Designing a nanobody against a folate pathway kinase

An aspartate stands out on one strand of 2-amino-4-hydroxy-6-hydroxymethyldihydropteridine diphosphokinase from Vibrionaceae, with an arginine three residues before it and another aspartate two after. This enzyme is our target, and the binder is a 120-residue nanobody. Every structure and every effect on binding described here comes from computation, with no experiment behind it.

Target sequence: MTQVLVSVGSNIEREHHISEGIAALRELDPQCRCSRIFEAVPVGFEGPNFYNLVVELHTELSLEGIMAALREIESRWGRERDAIKFRDRTLDIDLLTYGELSQPEGPTLPRNDVYKFAFTLWPLAELCPDQIIPGDDKTYQEAWDAFSEEQPLWPVTDFSL

Starting nanobody: EVQLVESGGGLVQPGGSLRLSCAASGFDFSDYDMSWVRQAPGKGLEWIGRIEYDGYTNYNPSLKSLVTISRDNSKNTLYLQMNSLRAEDTATYYCATEYRIQAPSGEVYWGQGTTVTVSS

A model of the two together, with the target as the first chain:
């Protein structure tokens, strides 16, 4: 069994899309663990706030296998934007880590979001505070404690899975 | 400075094939989903497809059999292979970045486009 950390997010019909995404991930691993759900302000532009969380699951699937499974779940959802069909996604499920694998591409692992975004790093620090980030010498909690950029977010209290 | 520069356009005969390239700089290309969009003379924008950071592709159903999108993250380059070209495929072809919900950039960056003319 390989530990896999994923992020799950949505900015439209957020409760519905998050609920369906998590239900699909539980089919992959019924024992998966979820962080709290956070509401976050978009980084770098004006737009609707989004919900985001991190999920820990364990799998027998290869890296390619789990990526294909996540893409299948994600592909069920989307909307048209600015008359360009298929432009926007309504559910994102992104692979953050695959076991201890550290690689620069194919894909980049750990995903750079781990270091860049509070809406990824805070949930990781909640789920796995004492775990060392693959390829690093810091734990998720240590990385979160050092995180200094202002990125507004807060736990969601009126929605649970 | 973000730059997306398309190349490989030109004149091609009906039934021919063409490969377009998009050279990216000024951002971490390996983290971004990318798309191709085209605009025929006098028409609106038509989305061709997307390729995600990990290589997964989605295509406009009407173009799916005619195009292939690929990427080489080590070269910061996006590709569009087009086959069995027809006169109606005459257009300016653009590469663009795609939004990600979890880390939206706030901007969609577009290239300047490369023109493909399908004509005998």
């Amino acid at each position: 069994m390989t530990q896999v950390l994923v992020s799950v997010g949505s900015n439209i019909e957020r409760e519905h899309h998050i609920s369906e995404g998590i239900a699909a991930l539980r089919e992959l691993d019924p024992q998966c663990r979820c962080s709290r759900i956070f509401e976050a302000v978009p980084v770098g532009f004006e737009g609707p706030n989004f919900y985001n969380l991190v999920v820990e699951l364990h799998t027998e699937l290869s890296l390619e296998g789990i990526m294909a499974a996540l893409r299948e779940i994600e592909s069920r959802w989307g909307r048209e934007r600015d008359a360009i069909k298929f432009r926007d996604r309504t559910l994102d499920i992104d692979l953050l880590t695959y076991g201890e694998l550290s690689q620069p591409e194919g894909p980049t692992l750990p995903r750079n979001d781990v270091y860049k975004f509070a809406f990824t790093l805070w949930p990781l620090a909640e789920l796995c505070p004492d775990q060392i980030i693959p390829g690093d010498d810091k734990t998720y909690q240590e990385a979160w404690d050092a995180f200094s950029e202002e990125q507004p977010l807060w736990p969601v209290t009126d929605f649970s899975l | 400075e973000v730059q997306l520069v398309e190349s490989g356009g030109g004149l091609v005969q009906p039934g021919g094939s063409l490969r377009l390239s998009c050279a990216a700089s000024g951002f971490d290309f390996s983290d971004y989903d990318m798309s191709w969009v085209r605009q025929a003379p006098g028409k609106g924008l038509e989305w061709i497809g997307r390729i995600e950071y990990d290589g997964y592709t989605n295509y406009n159903p009407s173009l799916k059999s005619l195009v292939t999108i690929s990427r080489d993250n080590s070269k910061n380059t996006l590709y569009l292979q087009m086959n069995s070209l027809r006169a109606e495929d005459t257009a300016t072809y653009y590469c663009a970045t795609e939004y990600r919900i979890q880390a939206p950039s706030g901007e969609v960056y577009w290239g300047q486009g490369t023109t493909v003319t399908v004509s005998s």

Numbering runs sequentially along each chain, without an antibody scheme. The starting design, our first lead, has no reliable modelled placement on the target.

The first candidate makes I101E and G106L in CDR3, the third binding loop. For this binder, the pair is predicted to be about neutral. Neither version docks convincingly, so there are no contacts to compare, and the start remains the current lead.

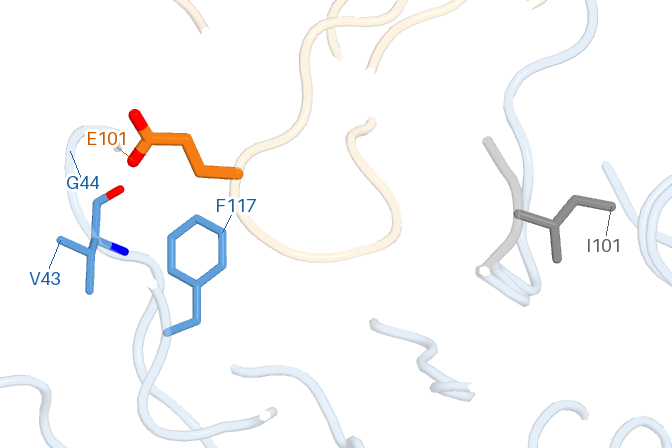
I101E near target V43, G44 and F117, with the old binder overlaid on the new pose, the old side chain gray, the new one orange and target residues blue. Dashes in these pictures mark polar contacts in a single prediction; the text goes by what most predictions agree on, which may be fewer bonds.

In the variant with D31E in CDR1 and Y99F in CDR3, the computed interaction is roughly unchanged. Lengthening an acid and removing a hydroxyl leave the placement uncertain, and neither mutation is kept.

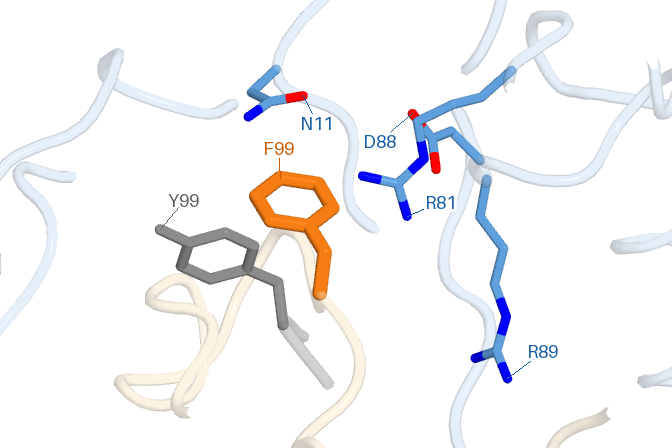
Y99F beside target N11, R81, D88 and R89.

The CDR3 candidate Q102T with S105G looks like a better binder than the current lead in the model. A credible pose appears, with the compact T102 against target F50. Binder G105 makes no stable contact, though glycine may help the loop bend. Either mutation could be responsible, and both carry forward.

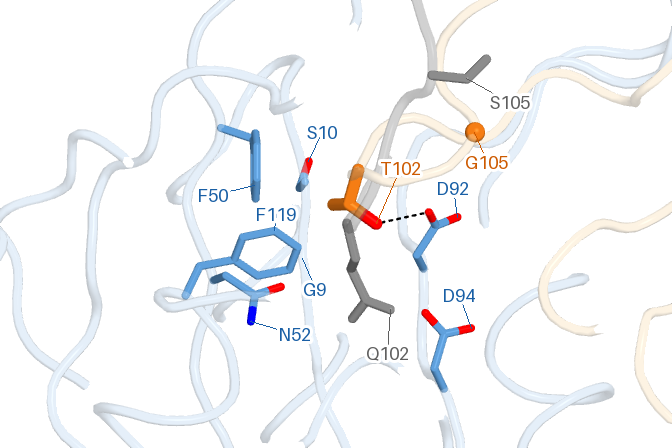
Q102T and S105G, with target residues including F50, D92 and F119.

With Y53E in place in CDR2, predicted binding stays about level. The tyrosine rests on target P107, whereas the glutamate only grazes target R111. The nanobody shifts: its D28 and D31 lose salt bridges to target K116, while its E98 gains one to target R87. These changes may offset each other, and the current lead stands.

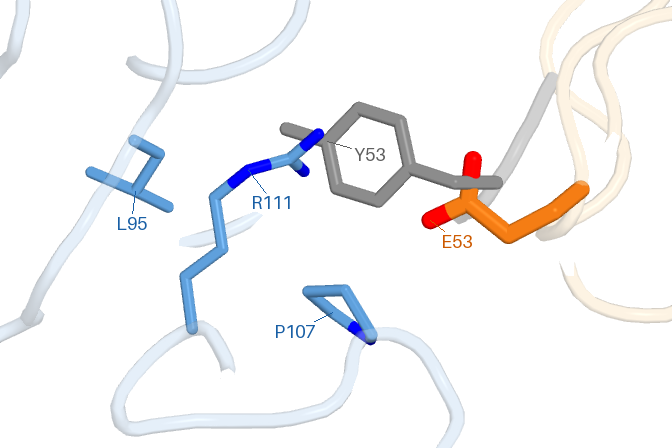
Y53E near target L95, P107 and R111.

Here's what D33Y in CDR1 does together with T102Y and G106K in CDR3: it sharply lowers predicted affinity. In the current lead, D33 pairs with target R89, T102 meets target F50 and G106 brushes target F45. The candidate has no dependable pose, perhaps through lost charge pairing or added bulk, and is dropped.

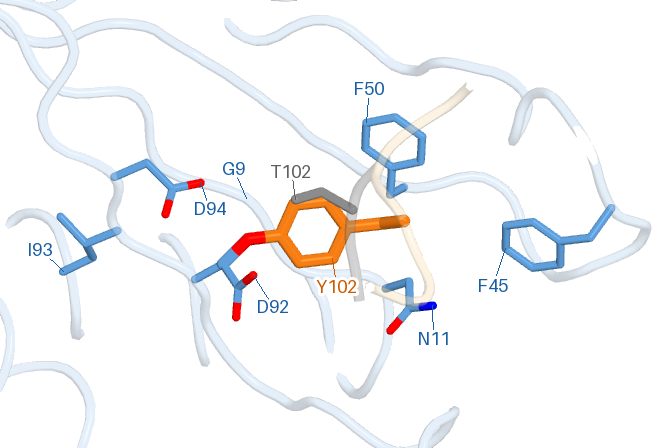
T102Y among target residues including N11, F45, F50 and D92.

For this binder, S30T in CDR1 with R100Y in CDR3 is expected to hinder binding severely. Binder S30 only skims the target, but R100 forms salt bridges with target E74, D92 and D94. A neutral tyrosine cannot replace those, which plausibly explains why the placement becomes uncertain, although the mutations are not separated. Both are discarded.

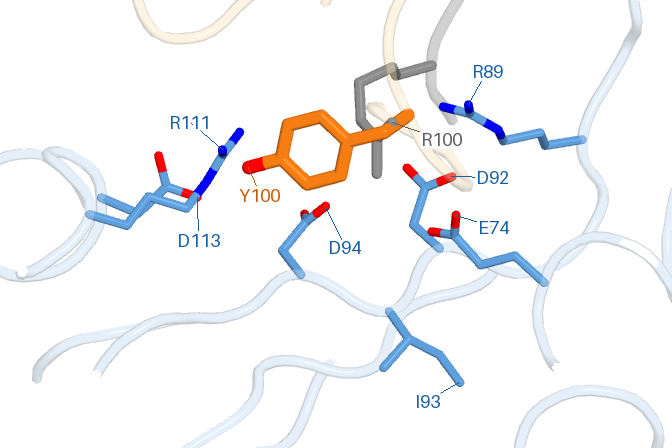
R100Y overlaid on the earlier pose, near target E74, D92, D94 and R111.

In the CDR3 variant with I101V and T102F, the modelled interaction is largely preserved. Valine keeps isoleucine's backbone hydrogen bond to target D92 and its packing against S10 and N11, but loses target R89 and L91. Phenylalanine retains target F50 and also reaches G9, D92 and F119. The wider reach brings no clear net gain, so the current lead stays.

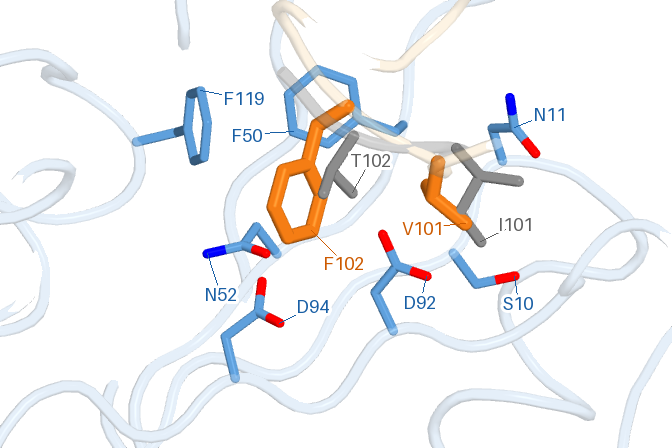
I101V and T102F with target S10, N11, F50, D92 and F119.

The R100K candidate, a single CDR3 mutation, is predicted to bind better than the current lead. Lysine keeps the salt bridges to target D92 and D94, gives up the one to E74, and no longer sits close to the target's positive R89. Its smaller charged tip may suit acids flanked by arginines. Elsewhere, binder Y53 gains packing against target M67, and binder V108 against target F86. This becomes the current lead.

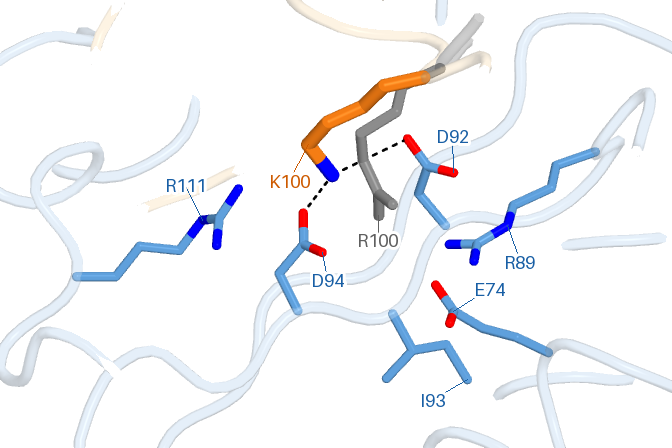
R100K among target E74, R89, D92, D94 and R111.

With E52D in CDR2 and I101V and P104F in CDR3, predicted binding rises greatly. The shorter D52 keeps the salt bridge to target R71 without lying against it. Binder V101 trades target T90 and L91 for G9, retaining S10, N11, F50 and the backbone bond to D92. Binder F104, like the proline before it, hardly reaches target F45.

Meanwhile, binder Y53 gains a hydrogen bond to the backbone of target L95. Shorter side chains may let the loops settle more snugly, but no mutation can claim the gain alone. All three carry forward.

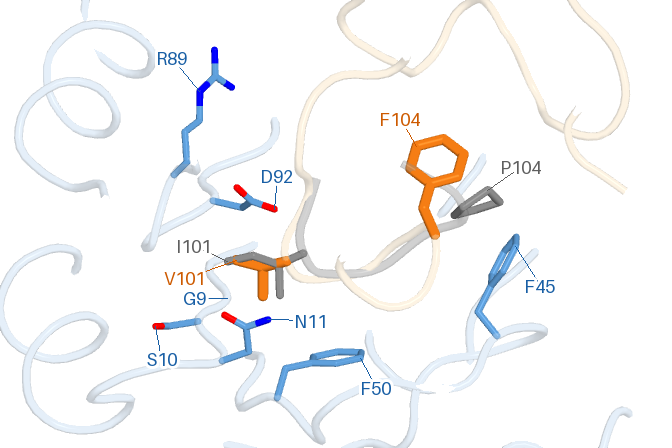
I101V and P104F with target G9, S10, N11, F45, F50 and D92.

Here's what S30M, Y56N and G106A, one in each CDR, do to this binder: they lower computed affinity steeply. In the current lead, S30 is peripheral, Y56 lies against target R71, and the backbone of G106 hydrogen bonds to target R81. No trustworthy pose survives, possibly because the ring or glycine's flexibility is missed. The candidate is set aside.

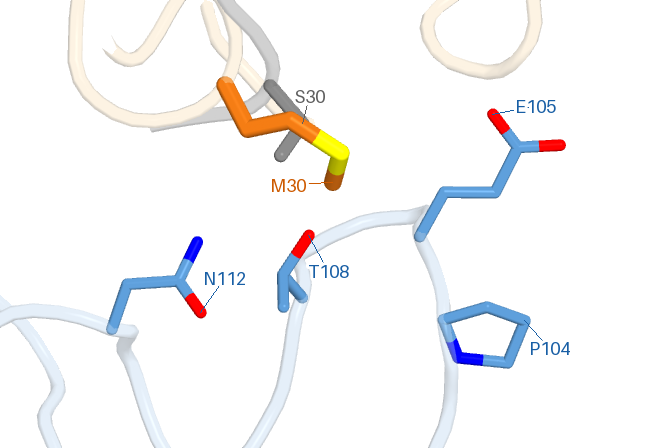
S30M overlaid on the earlier pose, near target E105, T108 and N112.

For this binder, D33F in CDR1 with V101A in CDR3 is predicted to hinder binding badly. Phenylalanine forfeits the salt bridge to target R89. Alanine keeps only target N11 from valine's packing partners and loses the backbone bond to D92, and the pose moves. Both losses could matter, and the current lead is unchanged.

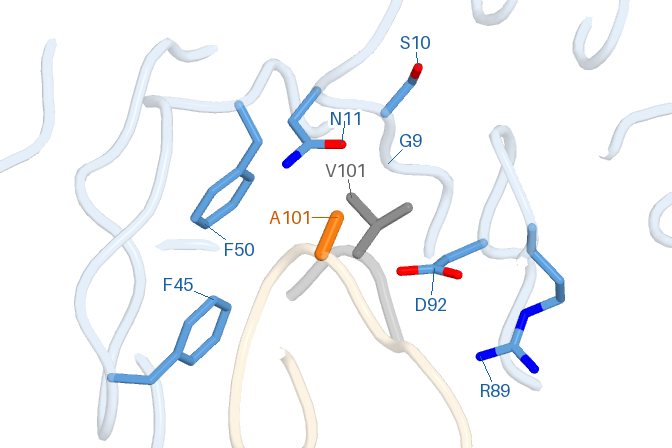
V101A beside target G9, S10, N11, F50 and D92.

In the Y99R variant, a lone CDR3 mutation, the modelled interaction is greatly weakened. Tyrosine hydrogen bonds to target N11 and nestles against R81, D88 and R89, while arginine merely brushes target F45 and R89. Binder Y53 also loses its contacts with target M67 and L95. A neutral ring probably suits this arginine-lined patch better than another positive charge, so Y99 stays.

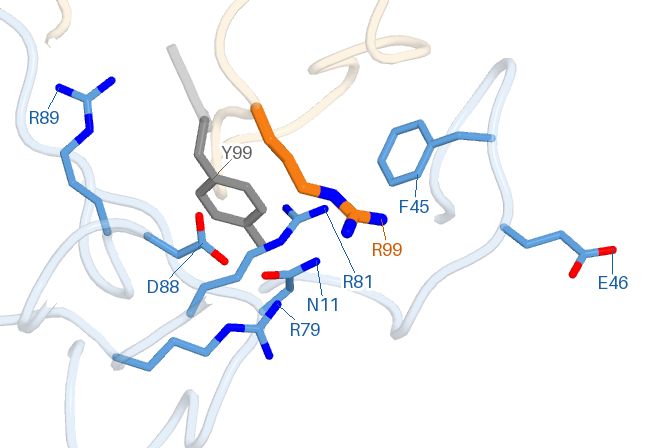
Y99R with target N11, F45, R81, D88 and R89.

The candidate with D52K in CDR2 and G106H and V108L in CDR3 looks like a far worse binder than the current lead in the model. Lysine pairs with target E74 in place of R71, and now lies against that like-charged arginine. Binder H106 loses the backbone bond to target R81, and L108 leaves target F86. With the pose also shifting, the cause cannot be isolated, and none is kept.

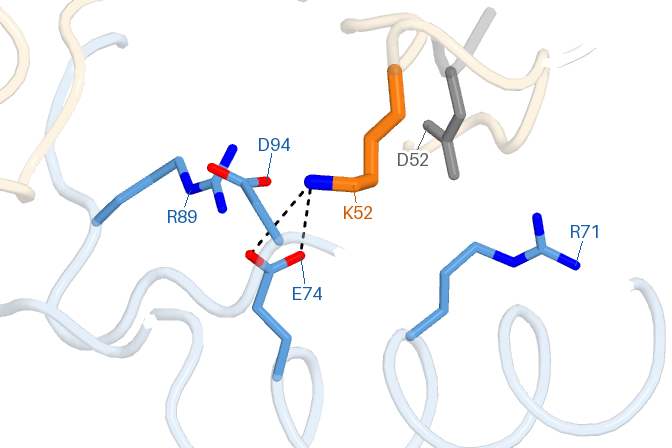
D52K near target R71, E74, R89 and D94.

With Y99W and V101S in place in CDR3, expected binding falls a long way. Tryptophan still contacts target N11 and R89, but loses the hydrogen bond and the packing against R81 and D88. Serine adds a hydrogen bond to target D92 yet gives up G9 and F50, and binder K100 loses its salt bridge to D92. The new polar bond apparently cannot repay these losses, and the current lead holds.

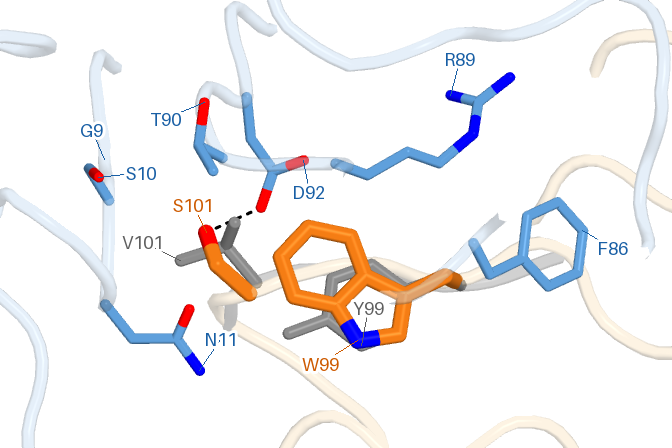
V101S and Y99W with target G9, S10, N11, R89 and D92.

Here's what S30M in CDR1 does alongside E98Q and G106R in CDR3: it cuts predicted affinity heavily. Binder S30 and E98 have little direct hold on the target, whereas G106 bonds to target R81. An arginine there might restrict the loop or repel R81, but without a reliable pose this is conjecture. The candidate is dropped.

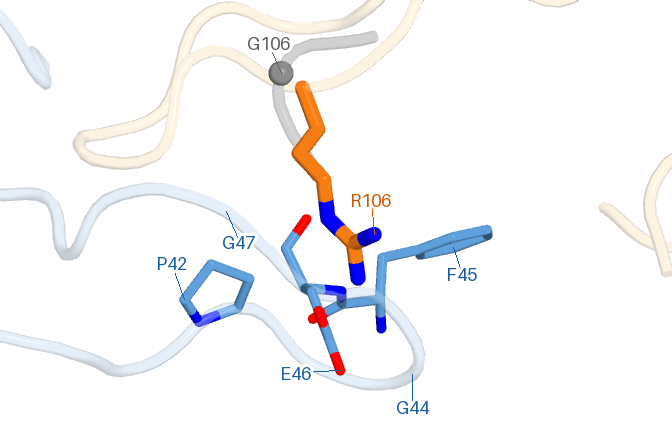
G106R overlaid on the earlier pose, near target G44, F45 and E46.

For this binder, the CDR3 mutations T97M, T102F and E107D are computed to hinder binding greatly. Methionine gains target F45, and the shortened acid drifts from target R81 toward E46 and G47. Phenylalanine loses threonine's packing against target F50 and F119 as the nanobody repositions. Since T102F is tolerated in an earlier candidate, its size alone is an unlikely explanation. None carries forward.

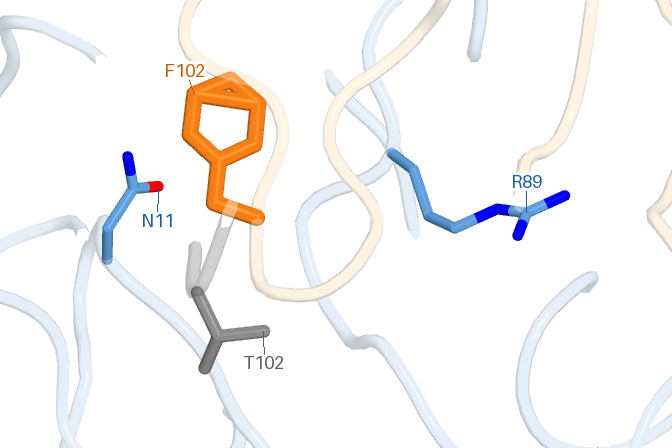
T102F near target N11 and R89, with the old binder overlaid on the new pose.

The best design overall combines E52D, R100K, I101V, Q102T, P104F and S105G. It has a confidently modelled interface and is predicted to bind far better than the start.

Final nanobody: EVQLVESGGGLVQPGGSLRLSCAASGFDFSDYDMSWVRQAPGKGLEWIGRIDYDGYTNYNPSLKSLVTISRDNSKNTLYLQMNSLRAEDTATYYCATEYKVTAFGGEVYWGQGTTVTVSS

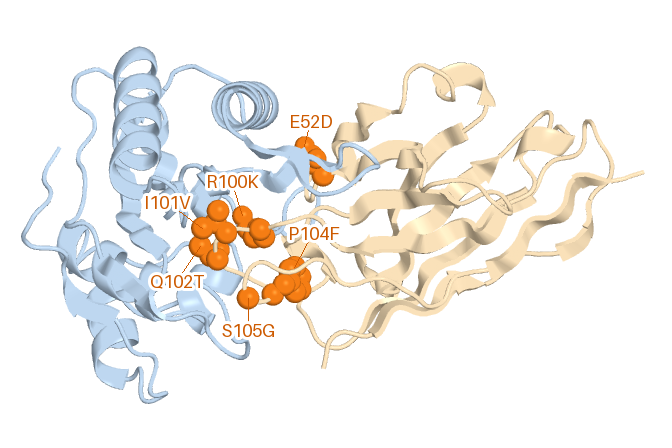
The final complex, with the target pale blue, the binder pale orange and side chains that differ from the start as orange spheres.

Against this target, the predictions favor a CDR3 built around target D92. At binder position 100, lysine pairs with target D92 and D94 and outperforms arginine. At 99, tyrosine supplies both a ring and a hydrogen bond and far outperforms arginine. Single mutations support those two preferences. Grouped mutations suggest a branched hydrophobic residue at 101, threonine at 102 against target F50 and F119, and glycine at 106.

Around that core, the models favor acids at binder positions 33 and 52, facing target R89 and R71, with binder Y56 and V108 adding packing. They argue against a positive charge at 99 and, less certainly, against removing the charge at 33 or 100, reversing it at 52, shrinking 101 below valine, or giving 106 a side chain.